The target is an HPr family phosphocarrier protein: MTVTATLNICNTRGLHARASAKFVKLASSFESEIHVTRDGVTVDARSIMGLLMLGAGIGCSIDVSAEGPDAEEAMEALTDLVARKFDEDQ

The starting binder is a nanobody (VHH): ELQLVESGGGLVQAGGSLTVSCAASGFTVSSAFMHWSRQAPGKERELVATIARRGRTYYADTVKGRFTISRDNAKNTLYLQMNSLKPEDTAMYYCARLDSPYNPEIYWGQGTQVTVSG

In silico complex, binder last:
Amino acid sequence: MTVTATLNICNTRGLHARASAKFVKLASSFESEIHVTRDGVTVDARSIMGLLMLGAGIGCSIDVSAEGPDAEEAMEALTDLVARKFDEDQ
Amino acid sequence: ELQLVESGGGLVQAGGSLTVSCAASGFTVSSAFMHWSRQAPGKERELVATIARRGRTYYADTVKGRFTISRDNAKNTLYLQMNSLKPEDTAMYYCARLDSPYNPEIYWGQGTQVTVSG
């Protein structure tokens, strides 16, 4: 099963090291393969260096794909994390 | 229309237990991705627990084994049972609902205060 969504980065610091670490930790808890694409560059969601290289700041969009038995649950969780601004105040 | 109302917070001794509730209206709790988060003064907000539409649960490491998220579909209510409470659990506890992956909007309750004295 493959699920895709476009997530809008809404925390001030964007997909910086701490936010990327939270994204990696959450993505790694699912069995599905998860990939993140920005501006034609696709990285594995389990690669903190990959996520950092995307350079996604506030207002940027990232395209997330999840493929596997828990793909819908993975997408819900990742969408929630981004919508919560990675638990940052701003 | 769509509302989340937390209740059940209060003062509790360290080692004690408390259950907080979140009454939902305007949607069905069993059809939504929901979570509890908490924030202490001067601290960043912390995810505490999630429950997915299909019932899969997740717990932050800081509460795993002590807290249980659950829902009662008949009462349309989300719960957080908190056991073995510590002073570090003192925070405002918020109920939240994620709309959907296609319209990612979070609806937050007003919060209920939990204070653990030790």
């Amino acid at each position: 099963m493959t699920v895709t969504a476009t997530l809008n980065i809404c925390n001030t610091r964007g997909l910086h090291a701490r936010a990327s670490a939270k994204f990696v930790k959450l993505a790694s808890s699912f069995e599905s393969e998860i990939h993140v694409t920005r501006d034609g560059v696709t990285v594995d969601a389990r690669s903190i260096m990959g996520l950092l290289m995307l350079g996604a700041g506030i207002g940027c969009s990232i395209d997330v794909s999840a493929e596997g038995p828990d793909a819908e649950e993975a997408m819900e969780a990742l969408t929630d994390l981004v919508a919560r601004k990675f638990d940052e105040d701003q | 229309e769509l509302q989340l109302v937390e209740s059940g917070g209060g003062l509790v001794q360290a080692g004690g237990s408390l259950t907080v509730s979140c009454a939902a209206s305007g949607f069905t709790v069993s059809s939504a991705f929901m979570h509890w988060s908490r924030q202490a003064p001067g601290k960043e907000r912390e995810l505490v627990a999630t429950i997915a539409r299909r019932g899969r649960t997740y717990y932050a490491d800081t509460v795993k084994g002590r807290f249980t998220i659950s829902r009662d579909n008949a009462k349309n209510t989300l719960y957080l049972q908190m056991n073995s409470l510590k002073p570090e659990d003192t925070a405002m506890y918020y109920c939240a609902r994620l709309d959907s992956p296609y319209n990612p909007e979070i609806y937050w309750g007003q919060g209920t205060q939990v204070t653990v004295s030790g």

Residues are numbered sequentially along each chain, not by an antibody scheme. The site is mostly helical, with the target's acidic E72, E73, E76 and D80 lying among its small A77, T79 and A83 and its basic R84. The binder's CDR1 and CDR3 loops cover the stretch around target D80, CDR2 faces the acidic end, and framework residues reach target R84.

All structures and changes in binding described here are computed, and none is measured. Each variant is compared with its parent, the best design up to that point.

## Variant 1: positions 104 and 106

The substitutions are P to T at position 104 and I to N at position 106, both in CDR3. The proline rests on target T79, and the isoleucine on target A83 and R84. Scoring the pair suggests much poorer binding, so the parent stays.

T104 now meets target L7, V82 and A83, and neighbouring loop residues gain contacts, but N106 only grazes the helix. A polar amide may be a poor replacement for hydrocarbon packing, although neither substitution is tested alone.

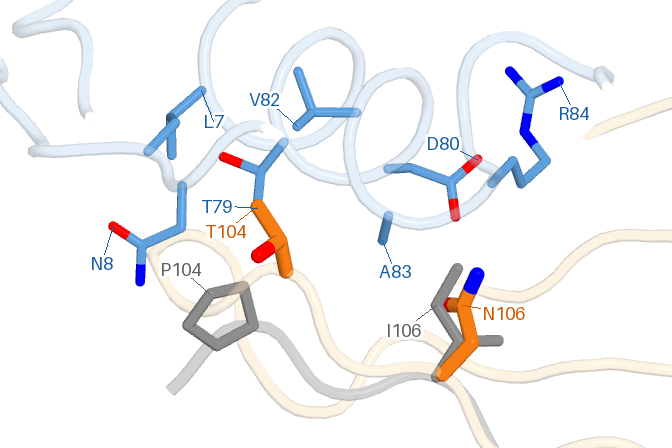
P to T at 104 and I to N at 106, with old side chains gray, new ones orange, and target residues including T79, A83 and R84 blue. Only one of the repeated predictions is pictured each time, with dashes for its possible hydrogen bonds; some don't hold up in repeat predictions, and the text doesn't count them.

## Variant 2: positions 52 and 98

This variant has A to R at position 52 and L to K at position 98. The alanine just reaches target E76, while the leucine lies across target E76, T79 and D80. Predicted binding comes out far weaker than for the parent.

No reliable pose emerges. Positive charges might seem suited to an acidic helix, but long, charged side chains may be hard to accommodate in a packed interface.

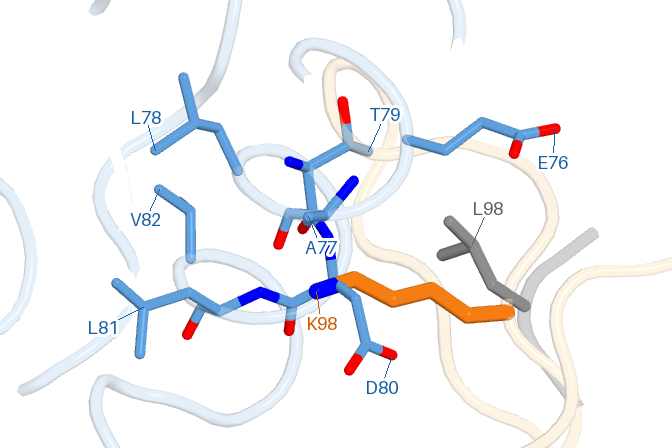
L to K at 98, overlaid on the parent's pose beside target E76 through V82.

## Variant 3: positions 98, 101 and 106

CDR3 takes L to A at position 98, P to Y at position 101 and I to D at position 106. The leucine covers target E76, T79 and D80, the proline brushes target A5, M75 and T79, and the isoleucine meets target A83 and R84. In brief, the prediction is much worse.

The binder cannot be placed with confidence. Plausibly, alanine removes packing while aspartate brings a negative charge near target D80.

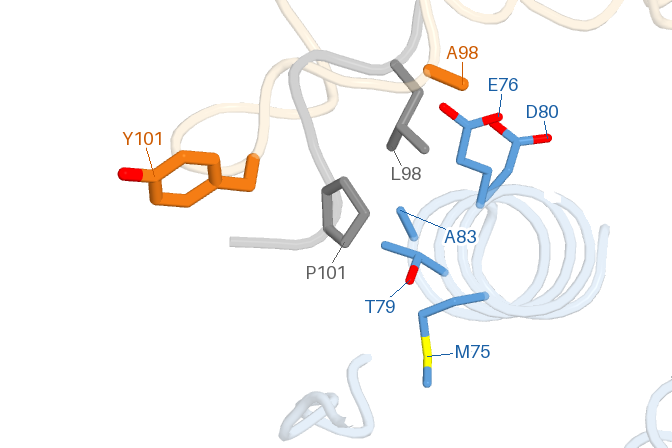
P to Y at 101 and L to A at 98, overlaid on the parent's pose near target M75, E76, T79 and D80.

## Variant 4: positions 32, 56 and 57

Here the substitutions are A to S at position 32, R to K at position 56 and T to I at position 57. Only the arginine has steady target contacts: salt bridges to D70 and E73, packing against F30 and E73, and a hydrogen bond to the S29 backbone. Afterwards the predicted affinity is higher, and this variant becomes the parent.

K56 makes only glancing contact, and S32 and I57 make no steady contact. However, binder R54 gains a salt bridge to target E73, binder Y58 settles on target F30, and binder P101 on target E76. The neighbours may simply fit better, but no single substitution can take the credit.

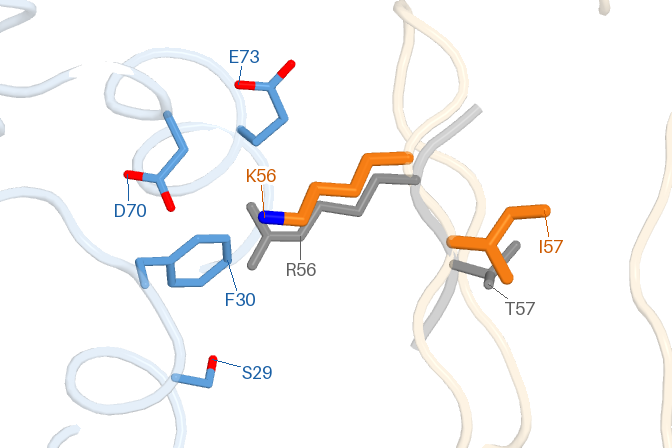
R to K at 56 and T to I at 57, with target S29, F30, D70 and E73.

## Variant 5: positions 33, 58 and 102

Three aromatics change: F to L at position 33, Y to H at position 58 and Y to R at position 102. On the target, the first covers E76, A77 and D80, the second F30, and the third A5. Scoring suggests poorer binding.

L33 no longer reaches target A77, and H58 and R102 hold no steady contact. Reduced packing overall is a likely cause.

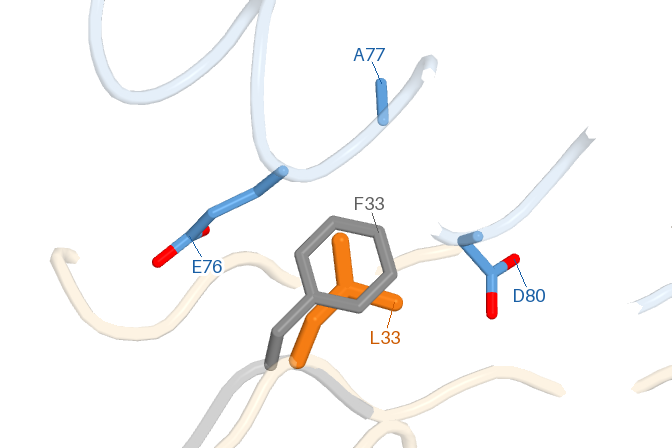
F to L at 33, with target E76, A77 and D80.

## Variant 6: positions 53, 98 and 106

This variant combines R to Y at position 53, L to N at position 98 and I to E at position 106. The arginine forms a salt bridge with target E76, and the two aliphatic residues lie along the target helix from E76 to R84. Modelled binding comes out far weaker than for the parent.

There is no dependable pose to inspect. Removing a positive charge, adding a negative one and giving up nonpolar packing could each hurt on this acidic surface.

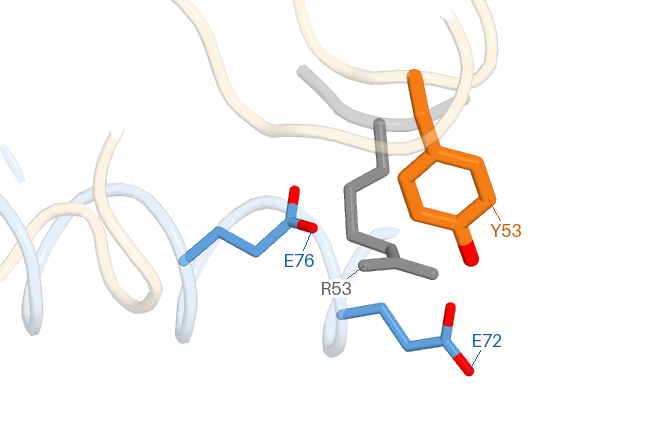
R to Y at 53, overlaid on the parent's pose by target E72 and E76.

## Variant 7: positions 54 and 106

Next come R to K at position 54 and I to L at position 106. The arginine pairs with target E72 and E73, and the isoleucine sits against target A83 and R84. In a word, the prediction is neutral, and the parent is kept.

K54 retains the bridge to target E72, and L106 keeps both of the isoleucine's partners. Conserving charge and hydrophobic bulk seems sufficient here, even though binder Y58 leaves target F30.

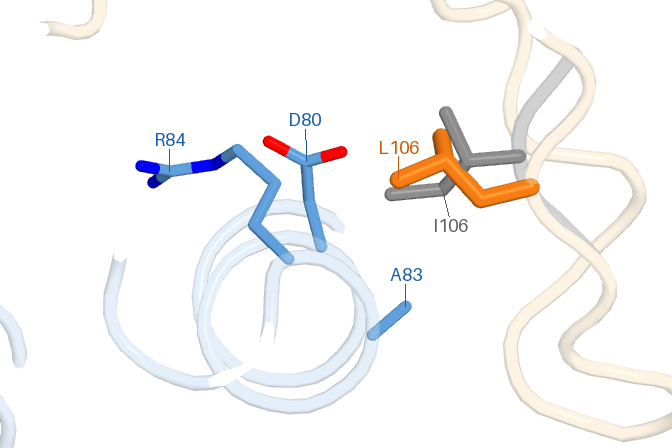
I to L at 106, with target D80, A83 and R84.

## Variant 8: positions 33 and 101

The substitutions are F to L at position 33 and P to L at position 101. The phenylalanine touches target E76, A77 and D80, and the proline target M75, E76 and T79. After both, the expected affinity is about the same, so neither is carried forward.

L33 loses target A77 and L101 loses target E76, while binder R53 gains a bridge to target E72. Leucine appears tolerable at 33, which hints that variant 5 suffers from its other substitutions or their combination.

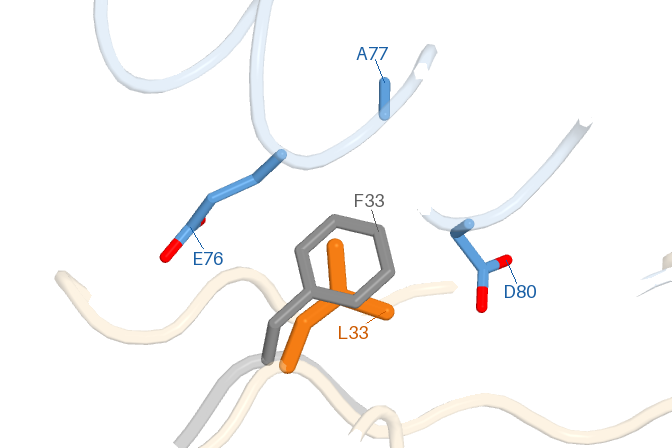
F to L at 33, beside target E76, A77 and D80.

## Variant 9: positions 33 and 100

Now F to N at position 33 accompanies S to E at position 100. The ring lies over target E76, A77 and D80, while the serine skims target T79. Scoring these suggests far poorer binding.

The model finds no convincing pose. Asparagine probably cannot replace the ring's broad nonpolar surface, and the target's acids may repel glutamate.

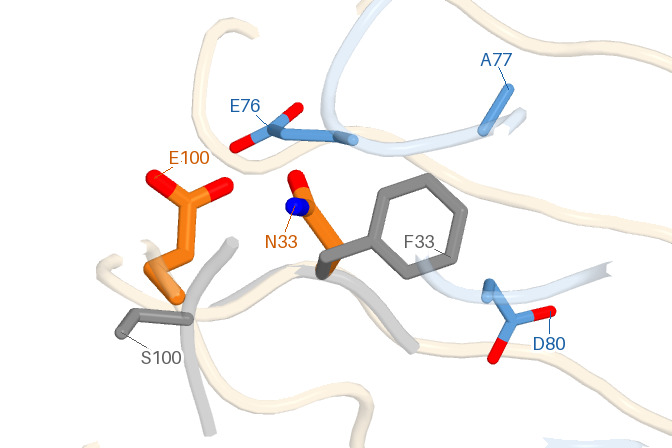
F to N at 33 and S to E at 100, overlaid on the parent's pose with target E76, A77 and D80.

## Variant 10: positions 53, 58 and 101

This variant carries R to W at position 53, Y to A at position 58 and P to T at position 101. The arginine pairs with target E76, the tyrosine touches target F30, and the proline meets target M75, E76 and T79. Computed binding comes out weaker than for the parent.

W53 still leans on target E76 but cannot form a salt bridge, and A58 and T101 have no steady partners. Losses of both charge pairing and packing probably contribute.

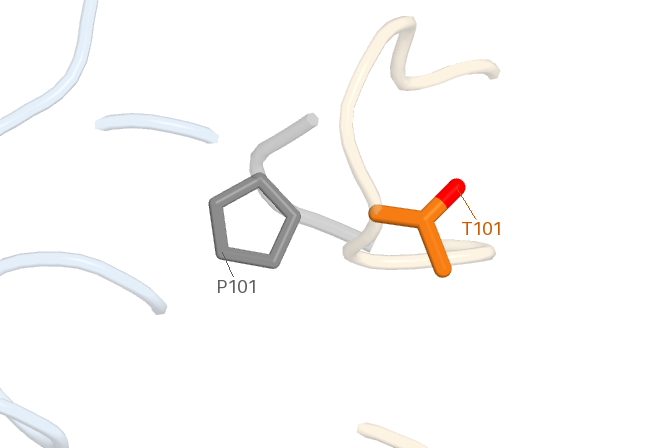
P to T at 101, with the parent overlaid on the new pose and no target residue near enough to draw.

## Variant 11: positions 35 and 56

The substitutions are H to N at position 35 and K to I at position 56. The histidine hydrogen-bonds to target D80, and the lysine lightly contacts target D70 and E73. Summed up, the prediction is far worse.

N35 keeps the hydrogen bond, and I56 rests against target E73. Binder Y58 leaves target F30, but that also happens in neutral variant 7, so the contacts do not explain the large drop. Histidine's shape or lysine's charge may matter.

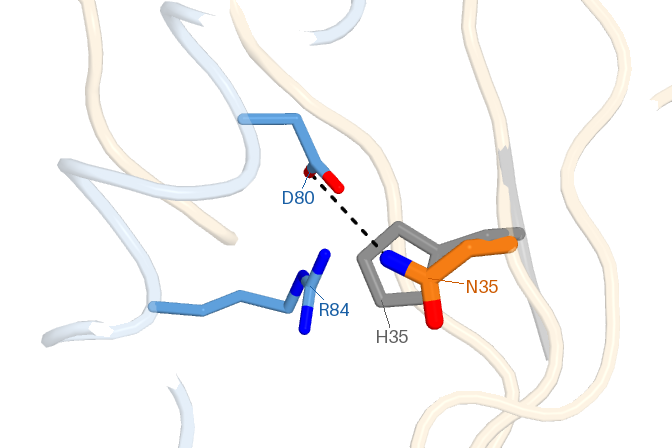
H to N at 35, with target D80 and R84.

## Variant 12: positions 33 and 53

Here F to R at position 33 joins R to N at position 53. The phenylalanine covers target E76, A77 and D80, and the original arginine forms a salt bridge with target E76. After these substitutions, predicted affinity is much lower.

The pose is uncertain. A new charge at 33 apparently cannot make up for removing both the ring and the existing charge pair.

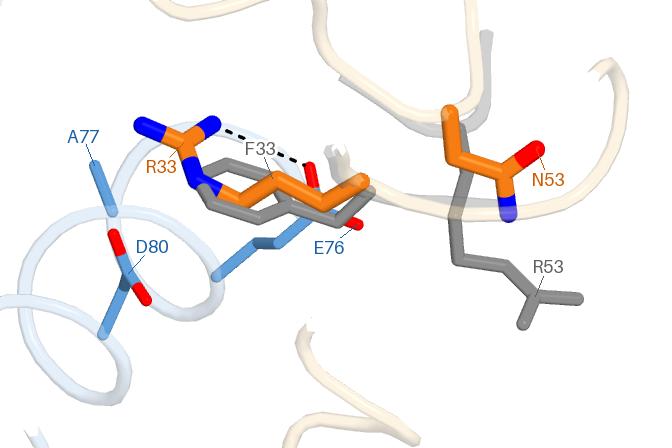
F to R at 33 and R to N at 53, with target E76, A77 and D80.

## Variant 13: positions 101 and 102

CDR3 receives P to I at position 101 and Y to R at position 102. The proline lies against target M75, E76 and T79, and the tyrosine against target A5. Scoring the pair suggests better binding, and this variant becomes the parent.

I101 contacts target M75 and E76, R102 has no steady partner, and binder P104 eases off target T79. These contacts do not account for the gain. Isoleucine may suit the methionine, or arginine may add long-range attraction, though the same arginine does not rescue variant 5.

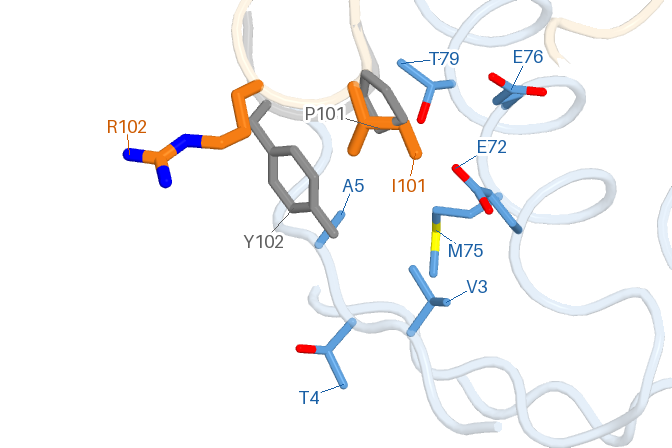
P to I at 101 and Y to R at 102, with target residues including A5, M75, E76 and T79.

## Variant 14: positions 104 and 106

The substitutions are P to A at position 104 and I to T at position 106. The proline now only skims target T79 and A83, while the isoleucine rests on target A83 and R84. Predicted binding comes out weaker than for the parent.

A104 stays marginal, and T106 exchanges packing for a hydrogen bond to target D80. That bond probably repays little, since both polar groups must give up water to form it.

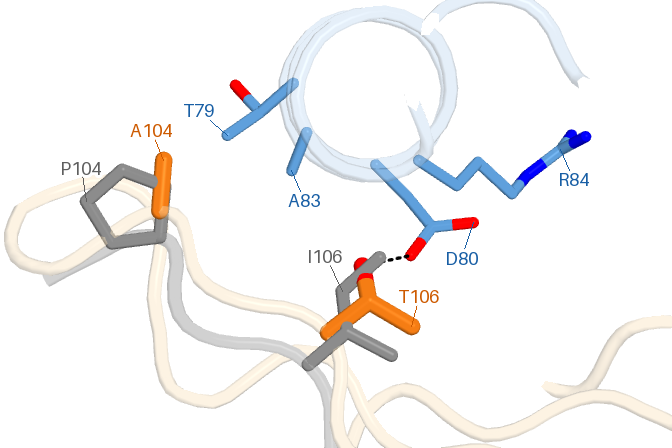
I to T at 106 and P to A at 104, with target T79, D80, A83 and R84.

## Variant 15: positions 33, 53 and 54

This variant has F to V at position 33, R to N at position 53 and R to Y at position 54. The ring covers target E76, A77 and D80, and between them the arginines form salt bridges to target E72 and E73. Put briefly, the prediction is much worse.

No trustworthy pose results. Neutralising both arginines likely weakens attraction to the acidic patch, and valine may be too short to replace the ring.

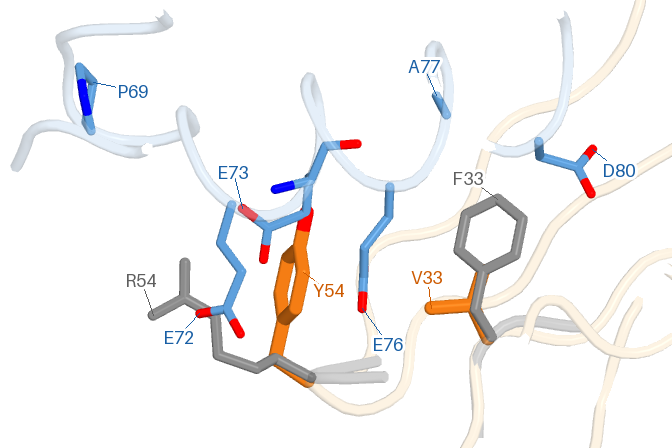
R to Y at 54 and F to V at 33, overlaid on the parent's pose near target E72, E73, E76 and D80.

## Variant 16: positions 35 and 106

Next are H to V at position 35 and I to V at position 106. The histidine hydrogen-bonds to target D80, and the isoleucine touches target A83 and R84. Afterwards the computed affinity is far lower.

The pose shifts. V106 keeps its partners, whereas V35 cannot form the hydrogen bond and hardly reaches target D80, making position 35 the likelier cause.

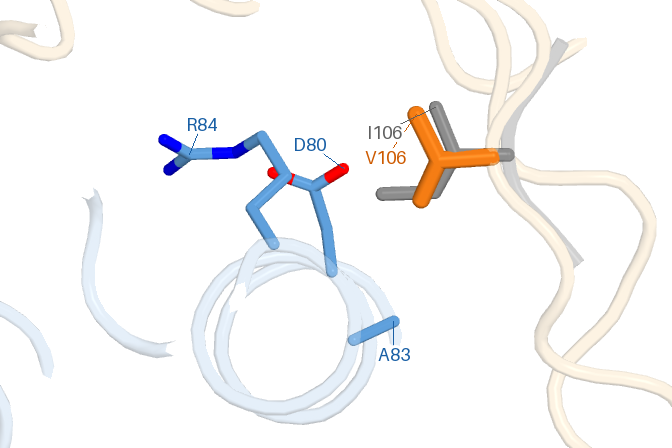
I to V at 106, with target D80, A83 and R84.

## Variant 17: positions 33 and 35

CDR1 takes F to L at position 33 and H to K at position 35. Both original residues contact target D80, and the ring also covers target E76 and A77. Scoring suggests much poorer binding.

The binder's placement is unresolved. Because variant 8 tolerates L33, suspicion falls on the lysine, which may lack the geometry to replace histidine despite its complementary charge.

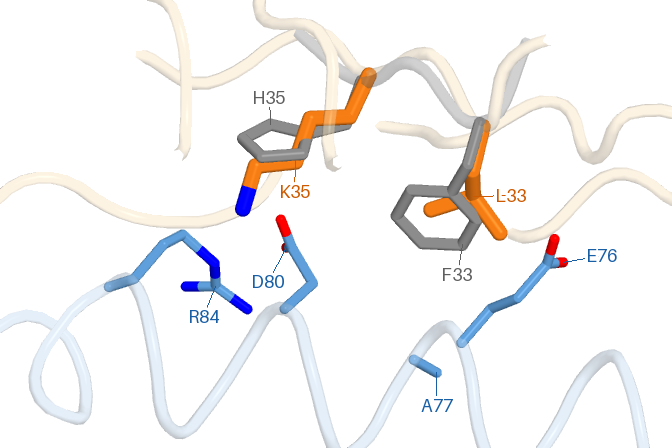
F to L at 33 and H to K at 35, overlaid on the parent's pose with target E76, A77, D80 and R84.

## Variant 18: positions 33 and 54

The substitutions are F to R at position 33 and R to K at position 54. The phenylalanine sits on target E76, A77 and D80, and the original arginine pairs with target E72 and E73. Modelled binding comes out far weaker than for the parent.

R33 keeps the ring's partners and adds salt bridges to target E76 and D80, while K54 bridges only to target E72. The contacts alone do not explain the drop. Since variant 7 tolerates K54, the cost of burying a charge at 33 is a reasonable guess.

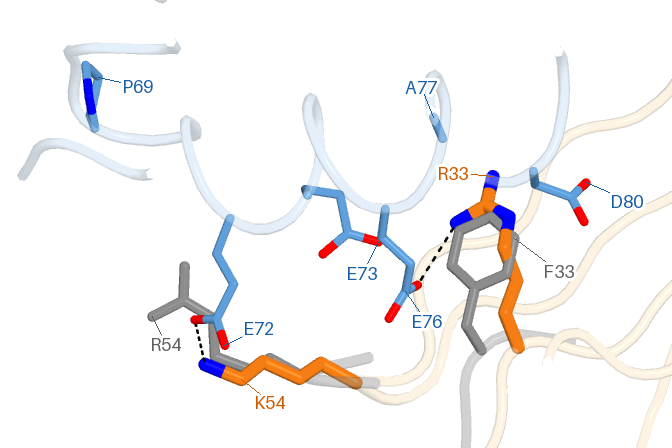
F to R at 33 and R to K at 54, with target residues including E72, E73, E76 and D80.

## The resulting design

The overall best is variant 13: ELQLVESGGGLVQAGGSLTVSCAASGFTVSSSFMHWSRQAPGKERELVATIARRGKIYYADTVKGRFTISRDNAKNTLYLQMNSLKPEDTAMYYCARLDSIRNPEIYWGQGTQVTVSG

It carries the substitutions of variants 4 and 13, giving binder S32, K56, I57, I101 and R102. It is predicted to bind far better than the start, and its interface is modelled with confidence.

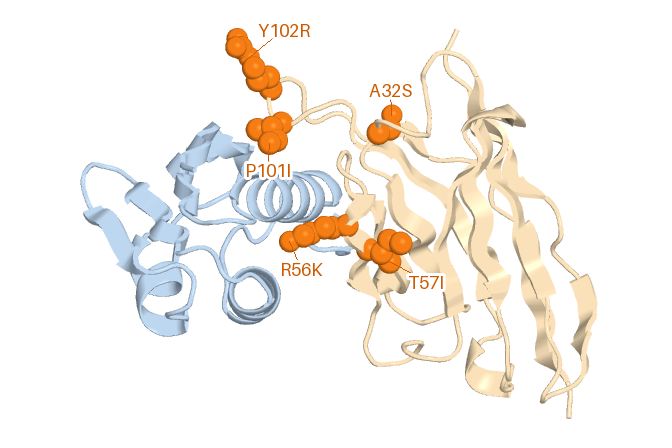
The whole final complex, with the target pale blue, the binder pale orange and side chains that differ from the start as orange spheres.

The predictions favor a binder that lays nonpolar side chains along the target helix: phenylalanine or perhaps leucine at 33, leucine at 98, and isoleucine or leucine at 106. They also favor histidine at 35 facing target D80, and positive residues at 53 and 54 facing the target's glutamates. At the edges, binder K56 meets target E73, binder Y58 meets target F30, and binder I101 meets target M75. The framework's R45, L47 and W108 hold target R84, though they are never varied.

The predictions disfavor polar or charged replacements at binder positions 33, 98 and 106, any tested replacement of binder H35, and loss of positive charge from CDR2. Because substitutions always come in groups, these preferences are inferences. Together they suggest placing positive charge around the rim of this acidic site while preserving the nonpolar packing at its centre, even where an extra salt bridge or hydrogen bond is within reach.